# Substitutions in an antibody Fv designed against arginine–tRNA ligase

The target was arginine–tRNA ligase from an Anaerolineales bacterium, possibly a single domain of it.

Target sequence: MQYGHARIASIFRKAQEEGAALEGGDVSLLTHPSEITLVREMLRLREIVAHAAENLAPHYLTYYAQDLATAFHAFYRDCRVVSEDAALTAARLKLVKAAQITLANTLRLMGMSAPERM

Starting Fv, numbered sequentially along each chain: VH: QVHLVQSGSELKKPGASVKVSCKASGYTSTLPTAKWVRQAPGQGLEWMGWIDSDEGQQAYAQGFTGRFVFSLDTSVDTAFLEISSLKTEDTGIYYCATLNPVSKSGKPTNLGANKVWGRGTLVTVSS VL: QSVLTQPPSASGTPGQSVNISCSGSSSIIKDNLVYWYQQLPGTAPKLLIYRNNKRPSGVPDRFSGSKSDTSASLAISGLRSEDEADYYCATTDRNTDLELFGGGTKLTVL

A model of the two together, with the target as the first chain:
């Protein structure tokens, strides 16, 4: 999870270096299997939170965070976020931002459940 | 508008240490990253690595992972390169460079990939 | 020692065109963005081309970049005597997040 956060910061640093647009991406351009898998993982968060709450099982969030990080790593390996294609770059940066927010939300929720381990 | 001002030439003996500074100044004087480049006499350019103010991230190229240490003091917008246990093959010009400056409001500028370079610091290591 | 290979020298006459090549593996060239730098004698490097083929503000349009899977090229048209300099290609190795320079090409204008 810390590795994924550091990678995302590196992506935005690279985007700024290249003068890439950080907003306004068209997500309909995201058709690569690794992009779709990452989107599907992000959409699971709501279900995972409900499942963890119903079962008083905060470790489900830990497993989900690992699954999300794995999907992000596969996306980063297979897809060039910042490229010479400006429209695709903007779309992929939007996906990266959504992944950043989803990971941050997941970690926040894990922190709220952590006291039971003391 | 952004300028990188590097410290002056250094003459050192083998085994000594040197610390090169690179200060950002000008209208938008922030230094979110610093990249370091070495050029030995009569040779080409070598990327040494980079340091970033965000979460203290840094990376060193192969050959620069031991005696070379980057640091960054954002309170004075200054990057540092420290070289310990100097060897004669460390003789060269050391450049710093930064990514596109951002405005004081934190919004990107429309300068593209206009990197800013310092003029270099000559380090001479000689008996 | 460089994984980006450039010819050590190139030459041309004023008004003509010259191309400077930069060769490497697909993982270095195809998979990454290519940059070009000019270094005039006694000065710091200056960015000429970024993102494979884009020019920063202030760089004349007679400088252009192109790229294929294992090669990049800097083209200089309308060659002038002030173009006599060292030229370096560079990439970022996305596997290590570190930057790499080519060996450099000394351009002489005859």
């Amino acid at each position: 999870m810390q590795y994924g956060h550091a990678r995302i910061a590196s992506i935005f640093r690279k985007a700024q270096e290249e003068g890439a647009a950080l907003e306004g991406g068209d997500v309909s351009l995201l058709t690569h299997p690794s992009e779709i898998t990452l989107v599907r993982e992000m959409l699971r968060l709501r279900e995972i939170v409900a499942h963890a709450a119903e079962n008083l099982a905060p470790h489900y969030l830990t497993y989900y965070a690992q699954d999300l990080a794995t999907a992000f790593h596969a996306f980063y390996r297979d897809c060039r976020v910042v490229s010479e294609d400006a429209a695709l770059t903007a779309a992929r940066l939007k996906l990266v931002k959504a992944a950043q927010i989803t990971l941050a939300n997941t970690l926040r929720l894990m922190g709220m459940s952590a006291p039971e381990r003391m | 508008q952004v300028h990188l001002v590097q410290s002056g030439s250094e003459l050192k003996k083998p085994g000594a240490s040197v610390k090169v500074s690179c200060k950002a100044s000008g209208y938008t004087s922030t230094l979110p990253t610093a990249k370091w480049v070495r050029q030995a006499p009569g040779q080409g350019l070598e990327w040494m690595g980079w340091i970033d103010s965000d979460e203290g991230q840094q990376a060193y190229a192969q050959g620069f992972t031991g005696r070379f240490v980057f640091s960054l003091d954002t309170s004075v917008d200054t990057a540092f390169l420290e070289i310990s246990s100097l060897k004669t093959e460390d003789t060269g010009i050391y450049y710093c460079a930064t990514l596109n400056p951002v405005s004081k409001s934190g919004k990107p500028t429309n300068l593209g990939a206009n990197k800013v370079w310092g003029r270099g610091t000559l380090v001479t290591v000689s008996s | 020692q460089s994984v980006l290979t450039q010819p050590p020298s190139a030459s041309g006459t004023p008004g003509q065109s010259v191309n400077i090549s930069c060769s490497g593996s697909s993982s270095i060239i195809k998979d990454n963005l290519v940059y070009w730098y000019q270094q005039l004698p006694g000065t710091a490097p200056k960015l000429l081309i970024y993102r494979n083929n884009k020019r920063p503000s202030g760089v004349p349009d007679r400088f252009s970049g192109s790229k294929s899977d294992t090669s990049a090229s800097l083209a200089i048209s309308g060659l002038r005597s002030e173009d006599e300099a060292d030229y370096y290609c560079a990439t970022t190795d996305r596997n290590t997040d570190l930057e790499l320079f080519g060996g450099g090409t000394k351009l002489t204008v005859l």

All structures and binding effects described here were computed, not measured.

## Round 1

Heavy-chain T to I at position 33 (CDR-H1), together with light-chain T to N at position 92 (CDR-L3), left predicted binding essentially unchanged. Like threonine, isoleucine only grazed target R13. Asparagine lost the hydrogen bond to target K14, and heavy-chain W50 stopped packing against R13, apparently at little net cost. The starting design remained the parent sequence.

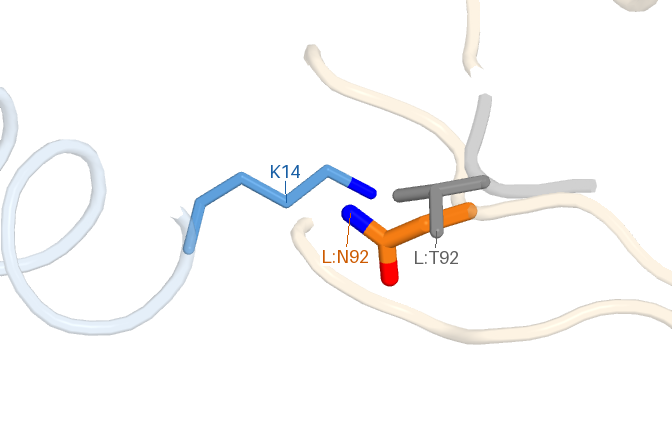
Light-chain T to N at position 92 beside target K14, with the old side chain gray, the new one orange and target residues blue. The close-ups each come from a single predicted structure, whose polar contacts are dashed; the description keeps to bonds found in a majority of the models.

## Round 2

Light-chain R to L at position 94 (CDR-L3) was predicted to diminish binding sharply and was discarded. Despite the nearby positive charge of target R80, arginine had rested against R80 and Y76 and hydrogen-bonded to the Y76 backbone. The variant could not be placed reliably, but the shorter, nonpolar leucine plausibly removed an anchor.

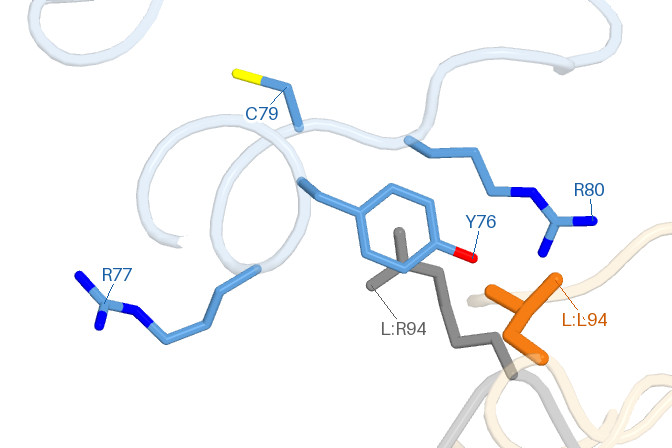
Light-chain R to L at position 94, with target Y76, R77, C79 and R80.

## Round 3

With heavy-chain V to T at position 102 (CDR-H3) and light-chain Y to W at position 35 (CDR-L1), the modelled interaction became much weaker. Valine had packed against target Q16, while tyrosine had hydrogen-bonded to target K14 and E18. No dependable structure emerged, so neither the added polarity nor the larger ring could be singled out. Both substitutions were dropped.

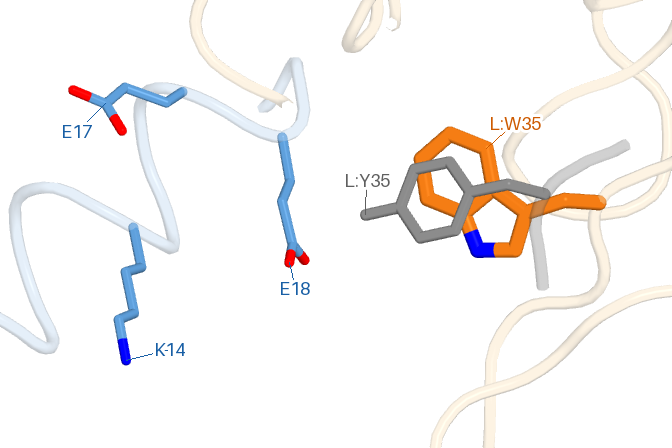
Light-chain Y to W at position 35, with target K14, E17 and E18.

## Round 4

Heavy-chain D to Y at position 52 (CDR-H2) came out ahead in the prediction and entered the parent sequence. Tyrosine gave up the salt bridge to target R13 but still packed against it. An aromatic ring offers a broad face to arginine and is cheaper to bury than a carboxylate, which may explain the gain.

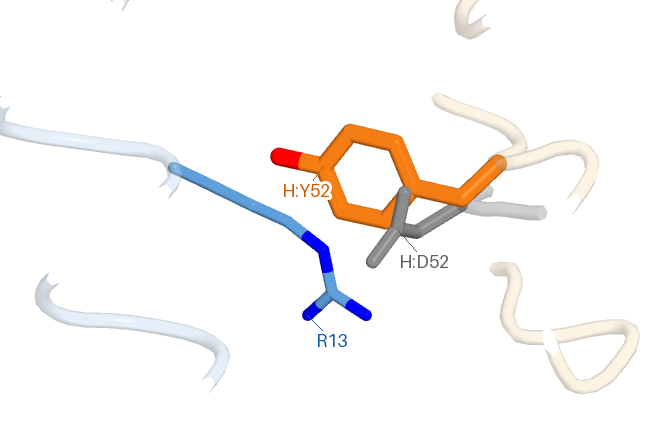
Heavy-chain D to Y at position 52, with target R13.

## Round 5

Combining heavy-chain Y to H at position 52 with light-chain Y to E at position 35 weakened the modelled interaction, and neither was kept. Histidine still lay against target R13. Glutamate, however, replaced packing and a hydrogen bond to target E18 with a probably repulsive pairing of negative charges. Light-chain N53 gained a hydrogen bond to target E84, while heavy-chain L99 lost contact with target Q16.

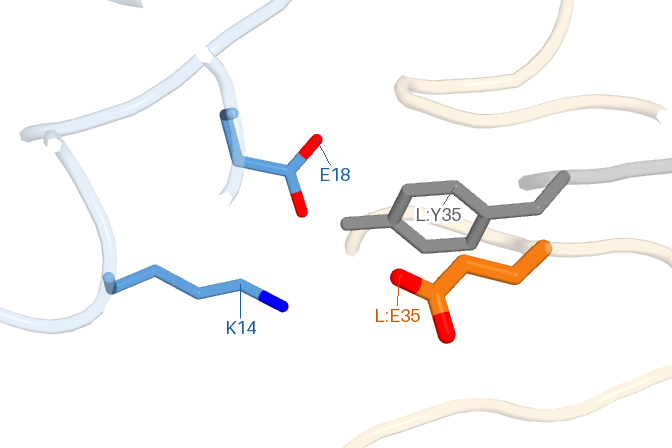
Light-chain Y to E at position 35, with target K14 and E18.

## Round 6

On its own, heavy-chain Y to H at position 52 scored level with the parent sequence, which was retained. Both rings packed against target R13, suggesting that either aromatic sufficed. This also implicated the light-chain glutamate in the previous round's decline.

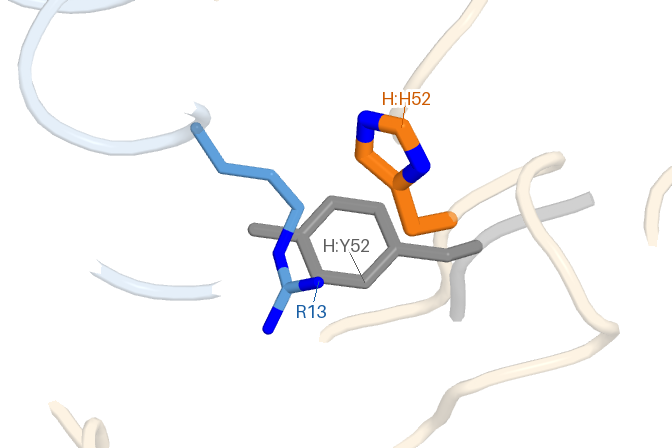
Heavy-chain Y to H at position 52, with target R13.

## Round 7

Heavy-chain T to Y at position 33 and T to N at position 109 (CDR-H3) were together predicted to boost binding, and both were carried forward. Where threonine had made no stable contact, Y33 reached the target helix, packing against R13 and E17 and hydrogen-bonding to E17. Position 109 had no lasting contact before or after, making Y33 the likelier, though unproven, contributor. Light-chain R94 and N95 also gained hydrogen bonds to target C79 and R7, respectively.

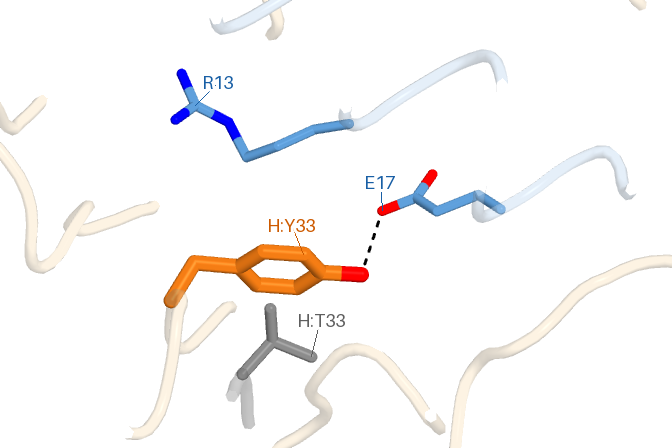
Heavy-chain T to Y at position 33, with target R13 and E17.

## Round 8

Light-chain N to D at position 95 (CDR-L3) made no appreciable difference to predicted binding and was not adopted. Both residues hydrogen-bonded to target R7 through their own backbone, which probably explained the tolerance. The added charge formed no salt bridge.

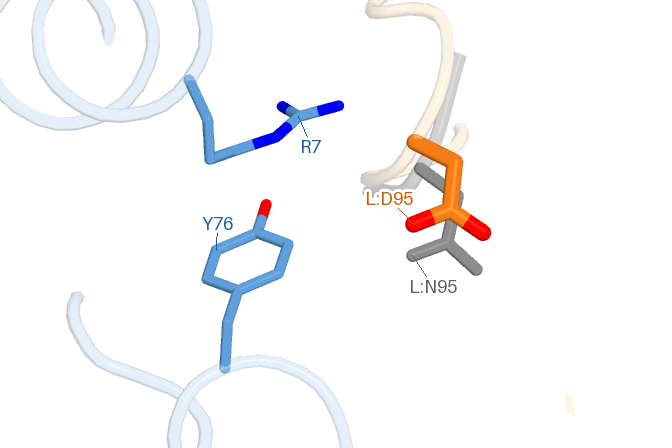
Light-chain N to D at position 95, with target R7 and Y76.

## Round 9

A variant with heavy-chain Y to E at position 52 and light-chain R to L at position 51 (CDR-L2) scored below the parent sequence and was set aside. Glutamate formed a salt bridge with target R13 and a hydrogen bond to target S10. Leucine packed against target E18 but lost arginine's hydrogen bonds to the E18 and S83 backbones. Light-chain hydrogen bonds to target K14 and C79 also disappeared. Losing the ring, the arginine or both could have been responsible.

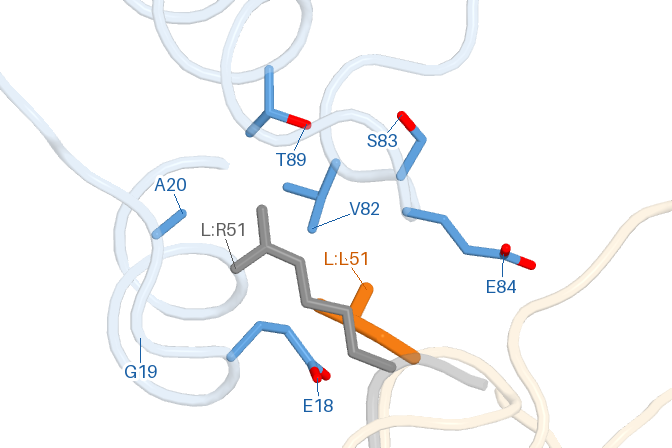
Light-chain R to L at position 51, with target E18, G19, A20, V82, S83, E84 and T89.

## Round 10

Predicted binding held steady with light-chain D to E at position 31 (CDR-L1), so the parent sequence stood. Glutamate preserved the salt bridge to target R80 but lost the packing and backbone hydrogen bond. The charge pairing seemed to matter more than side-chain length.

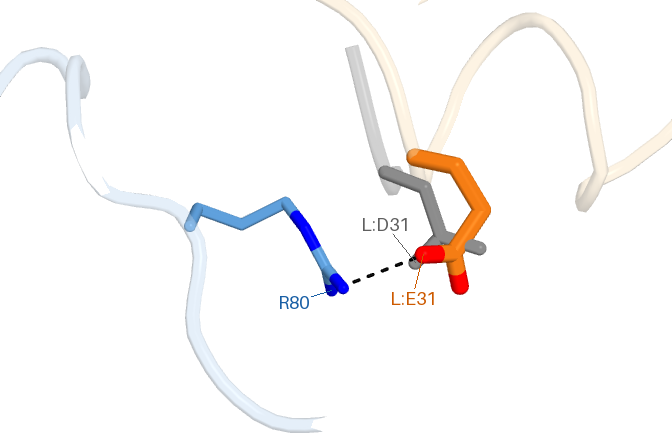
Light-chain D to E at position 31, with target R80.

## Round 11

Light-chain L to G at position 33 (CDR-L1) came out behind in the prediction and was rejected. Leucine had nestled between helical E18 and loop residues V82 and S83 of the target, whereas glycine made no sustained contact and may have loosened CDR-L1. Light-chain R51 gained a salt bridge to E18, but light-chain D31 lost its backbone hydrogen bond to target R80, and D97 its salt bridge to target R7.

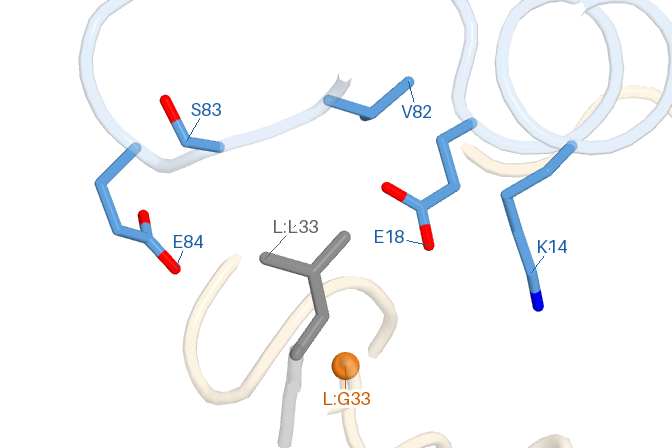
Light-chain L to G at position 33, with target K14, E18, V82, S83 and E84.

## Round 12

Heavy-chain Y to F at position 33 neither strengthened nor weakened the modelled interaction, and tyrosine was kept. Phenylalanine still packed against target E17 but lost the hydrogen bond to it and the contact with target R13. Heavy-chain L99 and N114 also lost contacts. The hydroxyl appeared dispensable, perhaps because heavy-chain Y52 took over hydrogen bonding to E17.

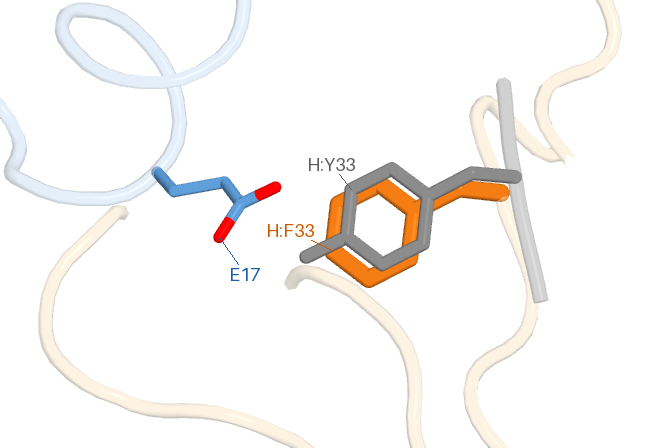
Heavy-chain Y to F at position 33 with target E17, the old binder laid onto the new pose.

## Round 13

Pairing heavy-chain Y to W at position 33 with light-chain L to W at position 33 put the variant far behind in the prediction, and it was abandoned. The original residues had fitted against target R13 and E17, and against E18, V82 and S83, respectively. Tryptophan may have crowded either site, but without a trustworthy structure the cause remained unresolved.

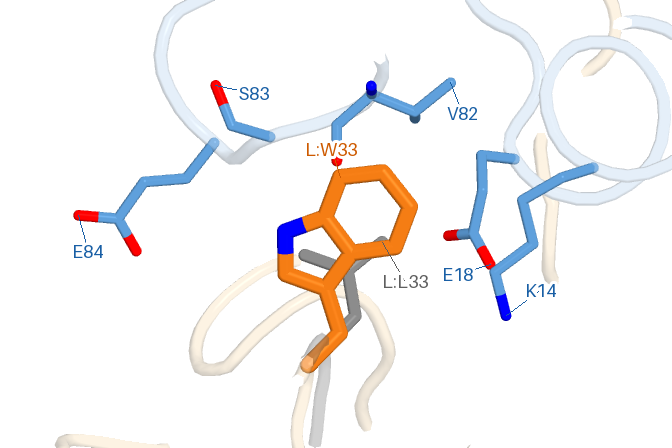
Light-chain L to W at position 33 with target K14, E18, V82, S83 and E84, the variant laid onto the earlier design's pose.

## Round 14

The modelled interaction grew weaker with heavy-chain N to T at position 114 (CDR-H3) and light-chain D to T at position 31, leaving the parent sequence in place. T114 still packed against target E17 but lost hydrogen bonds to the Q16 and E17 backbones. T31 stayed against target R80 without the salt bridge. Heavy-chain K115 gained a salt bridge to E17, while light-chain R94 and D97 lost bonds to target R7. Either substitution could have accounted for the decline.

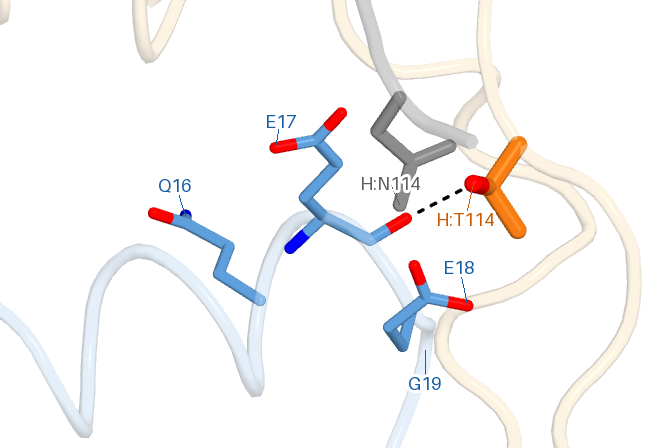
Heavy-chain N to T at position 114, with target Q16, E17, E18 and G19.

## Round 15

Light-chain Y to R at position 35, with light-chain N to K at position 53 (CDR-L2), was predicted to boost binding, and both were adopted. R35 exchanged tyrosine's contacts for a salt bridge to target E18 and a hydrogen bond to the target E17 backbone, although it lay near positively charged target K14. K53 formed a salt bridge with target E84, which asparagine had only brushed. Light-chain R51 also gained a backbone hydrogen bond to E18. Complementing these acidic residues probably helped, though the substitutions were not tested separately.

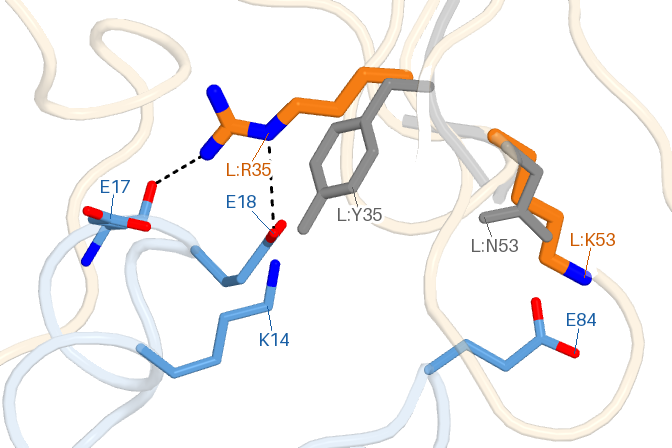
Light-chain Y to R at position 35 and N to K at position 53, with target K14, E17, E18 and E84.

## Final design

The best design carried heavy-chain Y33, Y52 and N109 and light-chain R35 and K53. Its predicted binding was far stronger than that of the starting Fv, and its interface was modelled with moderate confidence.

Final sequence: VH: QVHLVQSGSELKKPGASVKVSCKASGYTSTLPYAKWVRQAPGQGLEWMGWIYSDEGQQAYAQGFTGRFVFSLDTSVDTAFLEISSLKTEDTGIYYCATLNPVSKSGKPNNLGANKVWGRGTLVTVSS VL: QSVLTQPPSASGTPGQSVNISCSGSSSIIKDNLVRWYQQLPGTAPKLLIYRNKKRPSGVPDRFSGSKSDTSASLAISGLRSEDEADYYCATTDRNTDLELFGGGTKLTVL

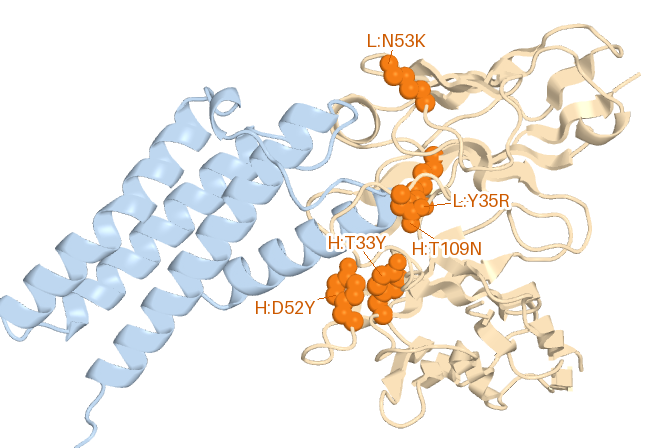
The final complex, with the target pale blue, the binder pale orange and side chains differing from the start as orange spheres.

## What the predictions favored

Against target R13 and E17, the predictions favored aromatic heavy-chain residues: tyrosine or phenylalanine at position 33, and tyrosine or histidine at position 52. The acidic target residues E18 and E84 were best met by light-chain R35 and K53, with R51 bonding to the nearby target backbone. Target R80 was suited by aspartate or glutamate at light-chain position 31.

The clearest residues to preserve were light-chain R94, against target Y76 and R80, and light-chain L33, against target E18, V82 and S83. Heavy-chain N114 was also worth keeping, on less direct evidence.

The predictions disfavored leucine at light-chain position 94, glycine at light-chain position 33 and an acid facing target E18. Tryptophan at position 33 of either chain or at light-chain position 35 also warranted caution, although it was tried only alongside another substitution.